# Changing a minibinder against a bacterial sirtuin-type deacetylase domain

The target is a bacterial deacetylase sirtuin-type domain-containing protein.

Target sequence: MILNAQLNQLRGLIDESDAILVGAGAGMSIPAGIDLDDREAFKKNYPAMTQYGFEYGYQLLGYPYQDDKLRWGYLSASLMDSARLGRDETYQNLKTVLADKNHFIMTTNVDRLFYKNGFDGDKIYTPQGDSFLFQCKTPCSQDVWDALPLLEEMEQHINPETQMLTDDKYVPTCPHCGGEVYMNVRSGPFYISKHYEPQHERLNQWLTDIAGKKLLLLEIGVGFNTPGVIRAPFEHLATQIPNCTLVRINPKDAHGPEGTLSVQQGIKETLSSLVSA

Starting binder: DDEVEKLLNKMIANLFMLMIKKNLDEEFGGEYSDEFKKKVKKFEKLVKKYRKASKDDKDELFEKLLKFYKKYILK

In silico complex, binder last:
């Protein structure tokens, strides 16, 4: 009953909008199979990690590994599991909702799922980076390179009893200086961001082009890990632009400033319901 | 009037883009995240004053708003 009334209001806001800016966080990817809180999946997929006291994926973000064979034994396996994800019902339903609308995607996710589900790459902004690009940790240059072939090779050389790469030679190194590499994901001052500047500029230009038109901000699954990237900027637009409405779809943290449509419901269920009308 | 509103919306959008970049940079060691947030709130207050103002007061308030934006937001 309450969800149905909110769904009708949400449909009205979508239908009336001239443009939609999507802000997507980790909650968009949980239904697709990327859930770093899922302890059962972690134990099933990486059982050898439990001998070191790990229970779920979030424990390993920024973990200070003592052995790079363990770091890359886990990372190559977990990133390749993510890389094998493809077409996802929740992403496809969002695409259907947006099909006839001028829209732009902004996401703090680094999993490429918007690209993999056929969203226009010229209208995607990924300010937190991309897990499938490598960079030099120093960095010795501004180069980034495709991680996928290297991850595929590493995954073939994991000891299943330890989760470690079987030999140091499989640990990735920078092709320019031989130094340590990281995923091109924002985690420190050495993060290489220059190649994302065209994405940032395209979003800025898109916002300029739609100035004065009716704008819907559709925030989906964005938590409080980095509230300054989507949540706070979206509230700025919603409170300062008169033809702008914020919709926040979040099972936990759906509240926003006055005038926000707060959909405190499951993301998969909400997007599925929007396309069932 | 339409041209002034379009310029104001451009400043709001540019501030949106700057908020994103500034917060990302400050996440890695910036000391002015709280200070920048206060400047954003002050800008937002000036926008509200401008939008509420009578026609006679709008030009002065827009000039104040533009000067504040140039000095404290674009800097």
């Amino acid at each position: 009953m309450i969800l149905n009334a909110q769904l009708n209001q949400l449909r009205g806001l979508i239908d009336e909008s001239d443009a939609i800016l999507v802000g997507a966080g980790a909650g968009m990817s949980i239904p697709a199979g990327i859930d770093l809180d899922d302890r059962e999946a972690f134990k099933k997929n990486y059982p050898a990690m439990t001998q070191y006291g790990f229970e779920y994926g979030y424990q390993l973000l920024g973990y200070p590994y003592q052995d790079d064979k363990l770091r890359w034994g886990y990372l190559s396996a977990s990133l390749m599991d993510s890389a094998r994800l493809g077409r996802d019902e929740t992403y496809q339903n969002l695409k259907t909702v947006l099909a006839d609308k001028n829209h732009f995607i902004m996401t703090t996710n680094v999993d490429r799922l918007f690209y993999k589900n056929g969203f226009d790459g010229d209208k995607i902004y990924t300010p937190q980076g991309d897990s499938f690009l490598f960079q030099c940790k120093t960095p010795c240059s501004q180069d980034v390179w495709d991680a996928l072939p290297l991850l595929e090779e590493m995954e073939q050389h994991i000891n299943p009893e330890t989760q470690m790469l079987t030999d140091d030679k499989y640990v990735p190194t920078c092709p320019h200086c031989g130094g340590e590499v990281y995923m091109n994901v924002r985690s420190g001052p050495f993060y290489i961001s220059k190649h994302y500047e065209p994405q940032h500029e395209r979003l800025n230009q898109w916002l300029t082009d739609i100035a004065g038109k009716k704008l819907l901000l559709l925030e989906i699954g964005v938590g409080f890990n980095t509230p300054g990237v989507i949540r706070a900027p979206f509230e700025h637009l919603a409170t300062q632009i008169p033809n702008c409405t914020l919709v926040r779809i979040n099972p936990k943290d759906a509240h926003g400033p006055e005038g926000t449509l707060s959909v405190q419901q499951g993301i998969k269920e909400t997007l599925s319901s929007l396309v069932s009308a | 009037d339409d041209e002034v509103e379009k310029l104001l919306n451009k400043m709001i959008a540019n501030l949106f883009m700057l908020m994103i970049k500034k917060n990302l940079d400050e996440e890695f060691g910036g000391e002015y995240s709280d200070e920048f947030k206060k400047k954003v709130k002050k800008f937002e207050k000036l926008v509200k004053k401008y939008r509420k103002a009578s026609k006679d007061d709008k030009d002065e308030l827009f000039e104040k708003l533009l000067k504040f934006y140039k000095k404290y937001i674009l800097k």

Every structure and every effect on binding described here is a computed prediction, not a measurement.

## 1. F28D

The binder's loop residue Phe28 rests on the target's Arg186, Ser187 and Gly188. What does F28D do?

Predicted binding is about the same, so the starting design remains the baseline. Asp28 makes no lasting contact with the target, which suggests the ring contributes little here.

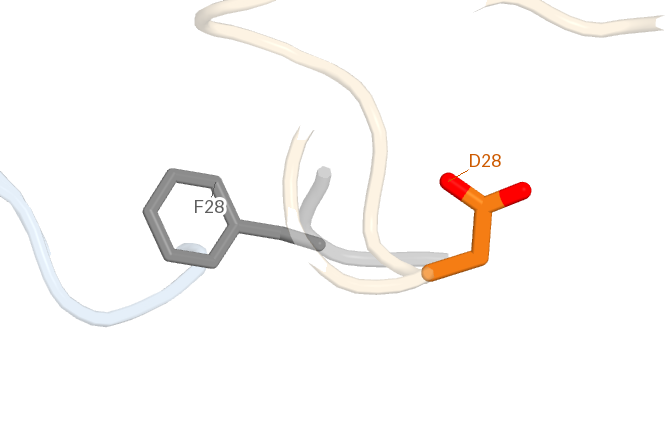
F28D, with the old binder laid onto the new pose and no target residue near enough to draw; close-ups show old side chains in gray, new ones in orange and target residues in blue. Here and below, any dashes link polar atoms that lie close in one sampled model; a bond that most other predictions lack is treated as absent in the text.

## 2. R51H/L65I

In the binder, Arg51 on helix 2 hydrogen-bonds to the backbone of target Gln240 and lies against Pro242, while Leu65 on helix 3 has no steady target contact. How does R51H/L65I fare?

This candidate is predicted to bind far better and becomes the baseline. His51 keeps the arginine's contacts, Ile65 stays off the target, and the backbone of binder Glu44 gains a hydrogen bond to Gln240. The compact histidine may seat helix 2 more snugly, but neither change is tested alone.

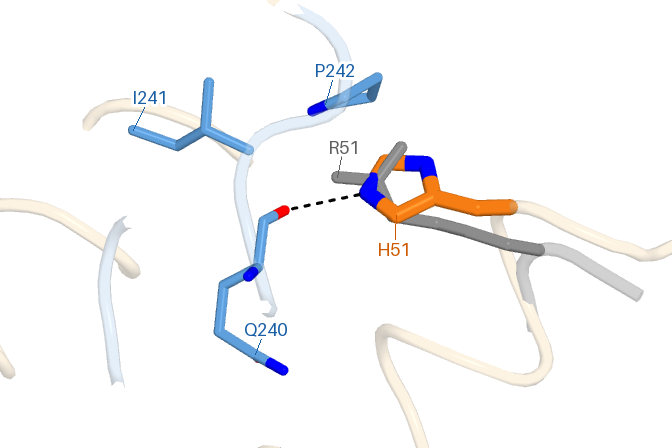
R51H beside target Gln240, Ile241 and Pro242.

## 3. E27I/E44K

Binder Glu27, in the loop, has no regular partner on the target. Glu44, on helix 2, hydrogen-bonds to the target's His236 and Gln240. What follows from E27I/E44K?

The candidate is predicted to bind far worse and is dropped. Ile27 reaches target Thr226, but Lys44 touches His236 and Gln240 without hydrogen bonding, and binder Met19 leaves target Pro233. Lysine cannot accept a hydrogen bond through its side chain, a plausible cause, though Ile27 may contribute.

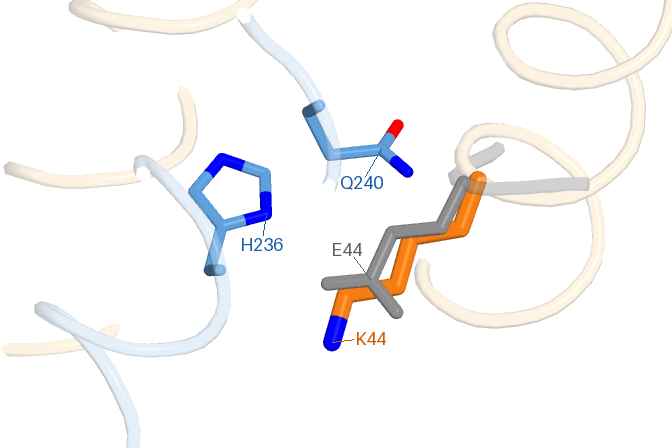
E44K beside target His236 and Gln240.

## 4. M17L/E44D

Met17, on binder helix 1, lies against the target's His200, Leu203 and Asn204, and binder Glu44 bonds to His236 and Gln240. Does the conservative pair M17L/E44D matter?

Yes, it is predicted to bind far worse, and the baseline stands. Leu17 keeps the same neighbors, while Asp44 still bonds to His236 but loses the backbone bond to Gln240. Branched leucine may fit less well, or aspartate may be too short.

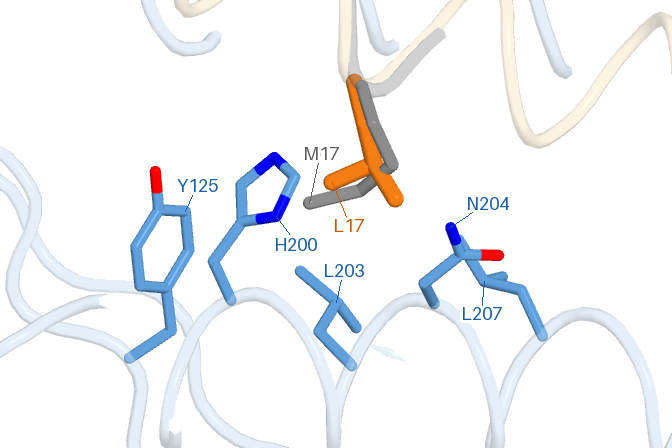
M17L among target Tyr125, His200, Leu203, Asn204 and Leu207.

## 5. I12K/M17L

Ile12, on binder helix 1, nestles against target His236, Gln240 and Ile241, its backbone hydrogen-bonded to His236. Binder Met17 meets His200, Leu203 and Asn204. What about I12K/M17L?

Predicted binding is far worse, and the pair is discarded. The binder cannot be placed reliably, so its contacts are unknown. A charge in the partly hydrophobic site of Ile12 could be costly, but Leu17 is also a suspect.

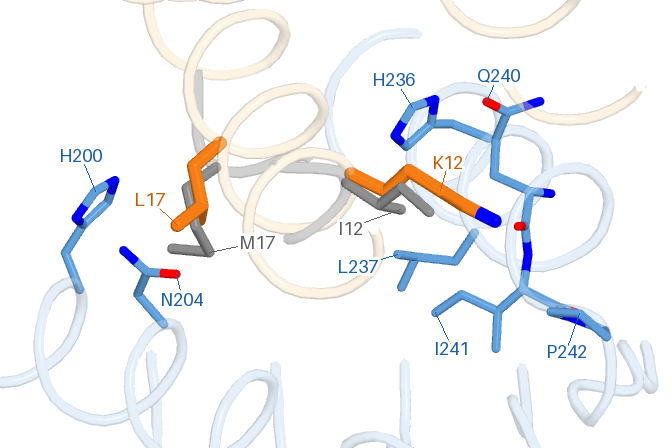
I12K/M17L laid onto the earlier design's pose, with target His200, Asn204, His236, Leu237, Gln240, Ile241 and Pro242.

## 6. D25E

The binder's loop residue Asp25 only grazes target Arg186. What happens when D25E lengthens it?

It is predicted to bind worse, so Asp25 stays. Glu25 finds no stable partner, and the backbone bond from binder Glu44 to target Gln240 disappears. The local contacts do not readily explain this.

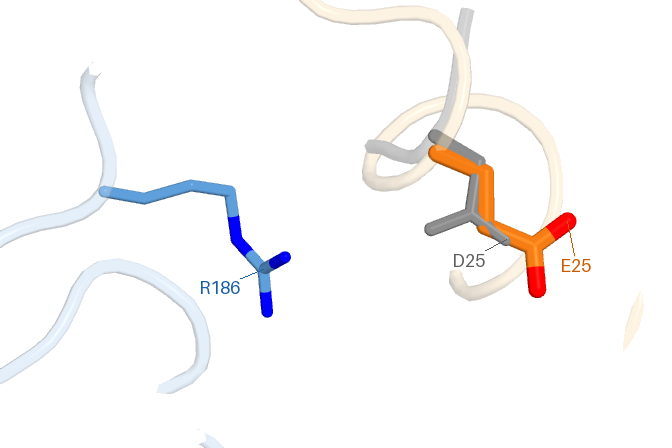
D25E near target Arg186.

## 7. I20H/E44D

Ile20, on binder helix 1, sits against the target's Met106, Tyr125 and Pro233, while binder Glu44 bonds to His236 and Gln240. How does I20H/E44D compare?

Far worse binding is predicted, leaving the baseline in place. No dependable pose emerges. A polar ring probably suits this hydrophobic patch poorly, although Asp44 prevents a clean attribution.

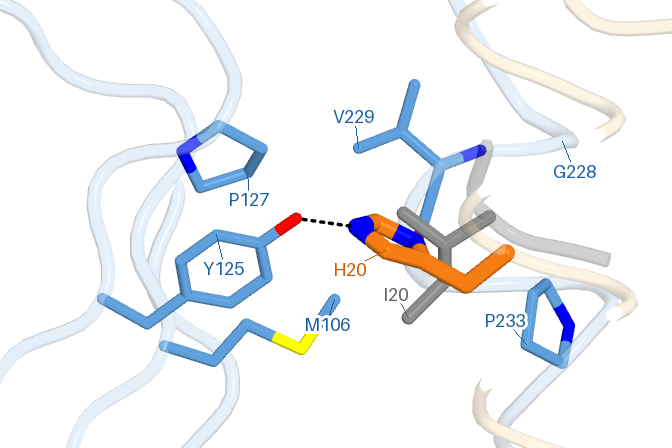
I20H with target Met106, Tyr125, Pro127, Gly228, Val229 and Pro233.

## 8. H51L

Binder His51 hydrogen-bonds to the backbone of target Gln240 and touches Pro242. What is the effect of H51L?

The leucine version is predicted to bind worse and is not kept. It still touches Pro242 but cannot form the hydrogen bond that both arginine and histidine make, which is the likely cost.

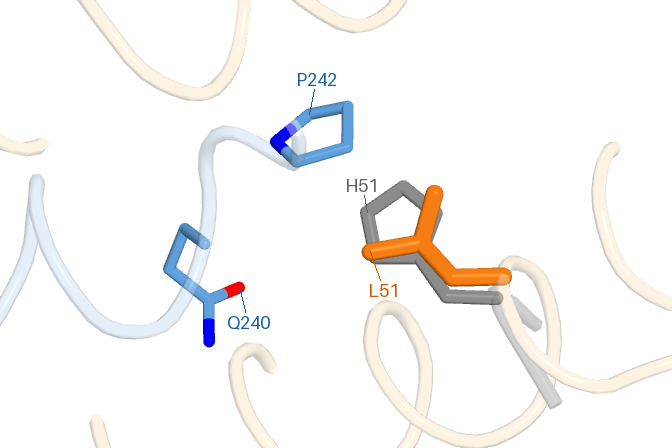
H51L beside target Gln240 and Pro242.

## 9. K10W

Lys10, on binder helix 1, just brushes target Thr208. How does the bulkier K10W do?

This candidate is predicted to bind worse, and Lys10 remains. Trp10 does settle against Thr208, so added contact does not explain the result. A small polar partner may offer a large ring little burial.

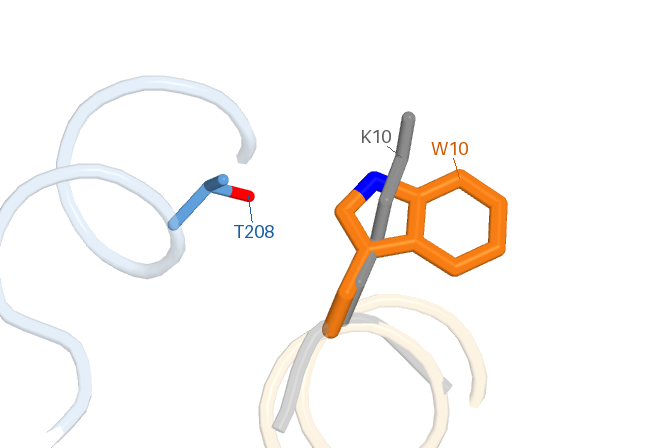
K10W beside target Thr208.

## 10. M17Q/F28D

Binder Met17 contacts target His200, Leu203 and Asn204, and binder Phe28 lies on Ser187 and Gly188. What does M17Q/F28D bring?

It is predicted to bind far worse and is set aside. Gln17 gains a hydrogen bond to His200 but loses Leu203, and Asp28 is off the target. Since F28D alone is neutral in the starting design, the loss of hydrophobic packing at position 17 is the likelier cause.

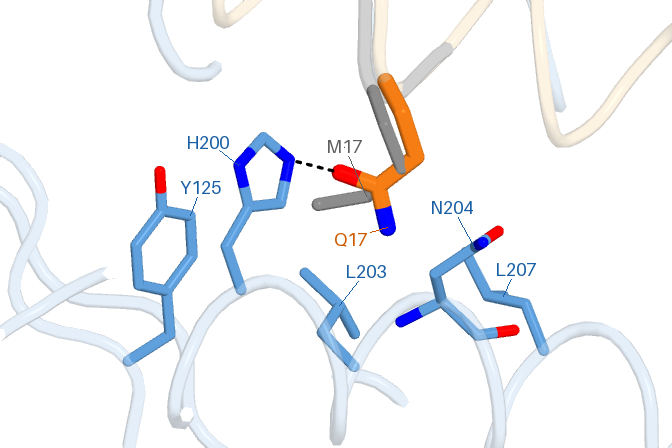
M17Q among target Tyr125, His200, Leu203, Asn204 and Leu207.

## 11. K21D/E44Q

Lys21, on binder helix 1, makes no consistent target contact, while binder Glu44 bonds to target His236 and Gln240. Where does K21D/E44Q lead?

The pair is predicted to bind better and forms the new baseline. Asp21 hydrogen-bonds to target His200, Gln44 preserves the glutamate's bonds, and binder Phe16 gains contact with target Leu203. The new bond may help, though the changes are not separated. Position 44 apparently needs no negative charge.

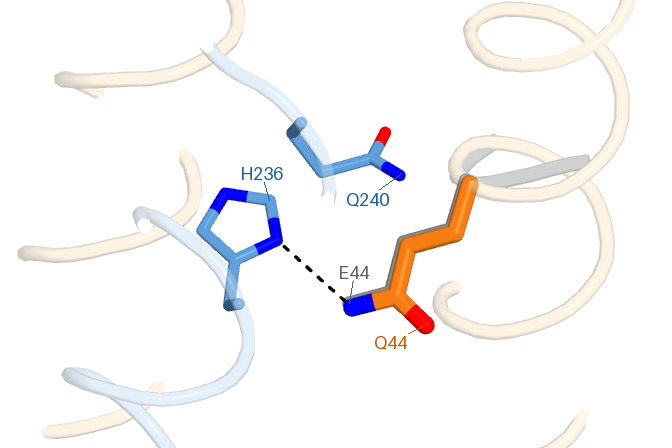
E44Q beside target His236 and Gln240.

## 12. F16I/I20Y

On binder helix 1, Phe16 sits among the target's Leu203, Leu207, Pro233, Phe234 and Leu237, and Ile20 meets Met106, Val229 and Pro233. What comes of F16I/I20Y?

Binding is predicted to be far worse, so the baseline holds. The binder's position becomes uncertain. Isoleucine may underfill one hydrophobic site, tyrosine may crowd the other, or both.

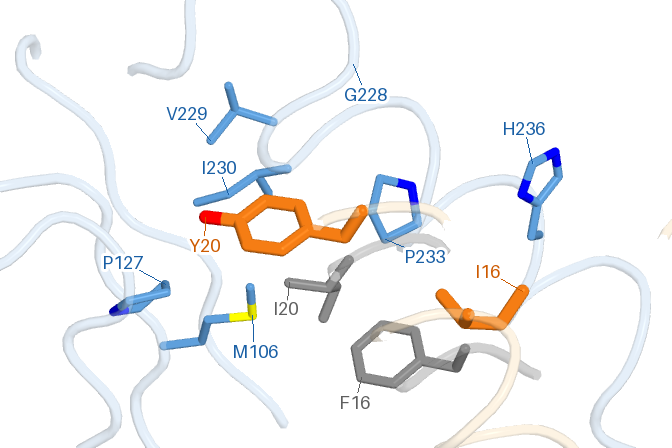
F16I/I20Y with target Met106, Pro127, Gly228, Val229, Ile230, Pro233 and His236.

## 13. N14H/L15Q

Also on binder helix 1, Asn14 hydrogen-bonds to target Asn204 and Leu15 leans on His236. How does N14H/L15Q turn out?

This candidate is predicted to bind far worse and is not carried forward. His14 scarcely reaches Asn204, while Gln15 still touches His236. Binder Phe16 loses target Leu203, although binder Asn9 gains a bond to the backbone of target Thr208. Either the lost hydrogen bond or the more polar position 15 could be responsible.

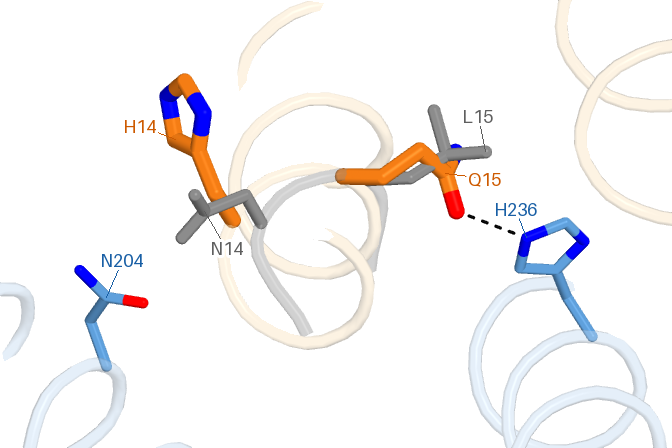
N14H/L15Q beside target Asn204 and His236.

## 14. N23G

Asn23, at the end of binder helix 1, rests on target Gly228. What happens when N23G removes its side chain?

Better binding is predicted, making this the baseline. Gly23 only skims target Gly228 and Val229, but the following binder loop engages: Glu26 meets Ser187, Glu31 meets Pro227, and Gly30 forms a backbone-to-backbone hydrogen bond with Gly228. Glycine probably gives the loop room or flexibility to approach. The gain comes despite losing the Asn14 bond to target Asn204 and the Phe16 contact with Leu203.

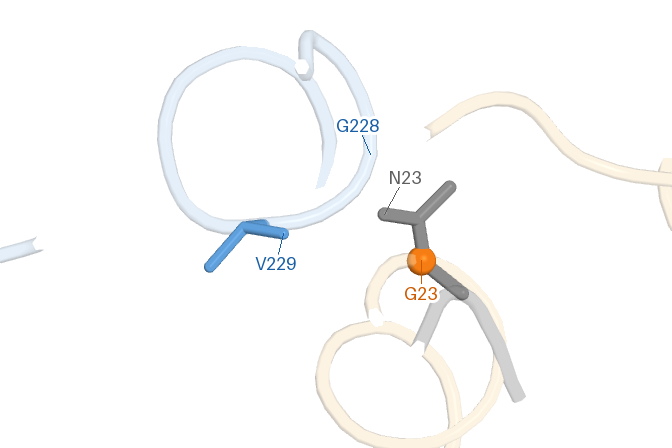
N23G beside target Gly228 and Val229.

## 15. I12V/K75Q

Binder Ile12 contacts target His236, Gln240 and Ile241, whereas the binder's terminal Lys75 has no steady partner there. Does I12V/K75Q make a difference?

It is predicted to bind about equally well, and the baseline is unchanged. Val12 keeps the same contacts, including the backbone bond to His236, and Gln75 stays free. A slightly smaller hydrophobic side chain seems sufficient.

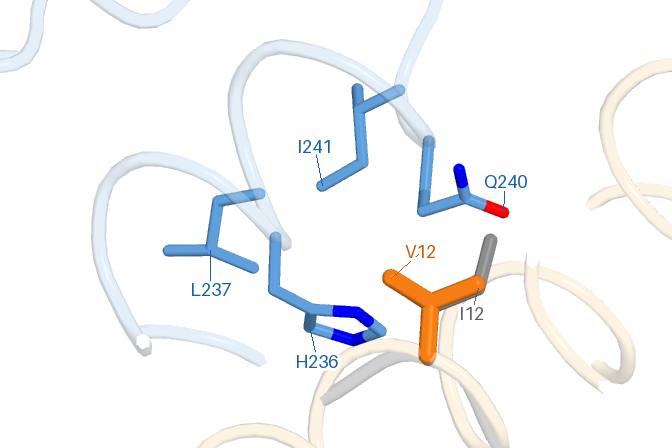
I12V with target His236, Leu237, Gln240 and Ile241.

## 16. L15E/Y32D

Binder Leu15 lies on target His236. Tyr32, in the binder loop, covers target Gly228 and Ala232 and hydrogen-bonds to the Gly228 backbone. What does L15E/Y32D do?

The candidate is predicted to bind far worse and is passed over. Glu15 bonds to His236, and binder Asn9 and Asn14 gain hydrogen bonds too. However, Asp32 leaves the target, binder Ile12 loses His236, and binder Met19 loses Ala232. The added polar contacts apparently cannot replace the lost packing.

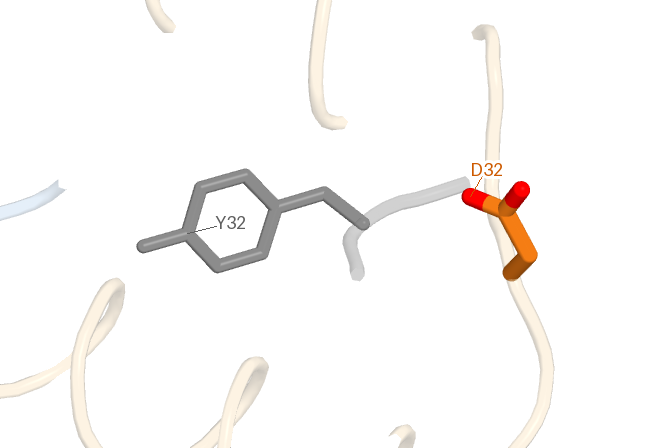
Y32D, with the old binder laid onto the new pose and no target residue near enough to draw.

## 17. Y32L/F43V

Binder Tyr32 bonds to target Gly228 and touches Ala232, while Phe43, on binder helix 2, rests on His236. How does Y32L/F43V perform?

It is predicted to bind worse, so both aromatics stay. Leu32 retains only nonbonded contact with Gly228, and Val43 leaves His236 and grazes Gln240. Binder Asn14 and Phe16 regain target Asn204 and Leu203, seemingly too little to offset the loss of one or both rings.

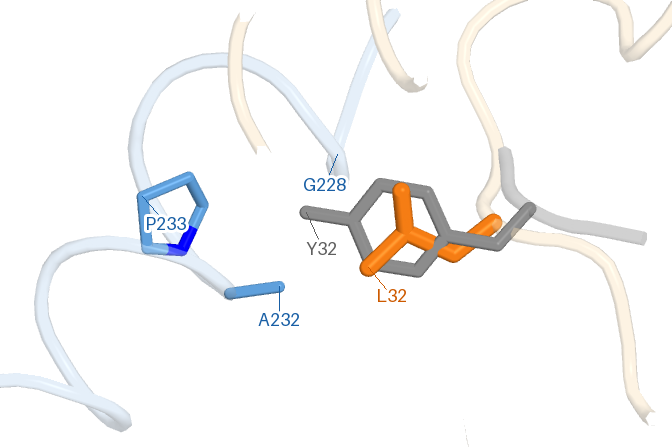
Y32L beside target Gly228, Ala232 and Pro233.

## What this target wants from a binder

The best design is candidate 14, which carries K21D/N23G/E44Q/R51H/L65I. It is predicted to bind far better than the start, with a confidently modelled interface.

Final binder: DDEVEKLLNKMIANLFMLMIDKGLDEEFGGEYSDEFKKKVKKFQKLVKKYHKASKDDKDELFEKILKFYKKYILK

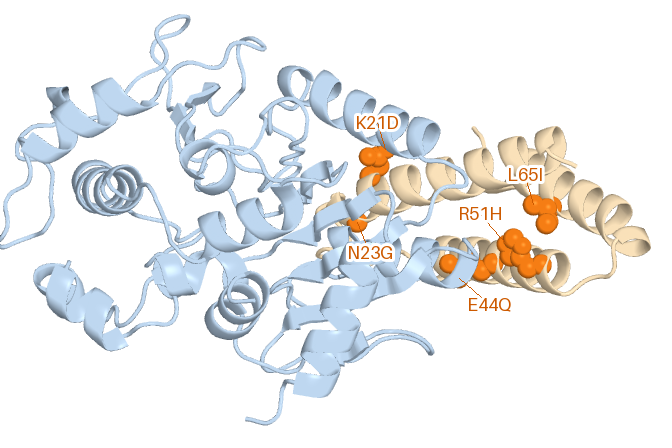
The final complex, with the target in pale blue, the binder in pale orange and side chains that differ from the start as orange spheres.

The predictions favor a hydrophobic face on binder helix 1. Phe16 sits among target Leu21, Leu207, Pro233, Phe234 and Leu237, with Met17 against Leu203 and Ile20 against Met106 and Pro233. Binder position 12 accepts isoleucine or valine, and Leu15, Met19 and Phe43 gather around target His236.

Around that face, they favor well-placed hydrogen bonds: binder Asp21 to target His200, glutamine or glutamate at 44 to His236, and a donor such as His51 to the Gln240 backbone. Glycine at binder position 23 appears to let the loop close in, with Gly30 and Tyr32 bonding to target Gly228.

The predictions disfavor polar or charged replacements at binder positions 12, 15, 17 and 20, reshaping Phe16, Met17 or Ile20, lysine or aspartate at 44, and removing the rings at 32 and 43. These lessons come from paired changes, so individual blame is uncertain. Tested singly, Trp10, Glu25 and Leu51 are each predicted to weaken binding.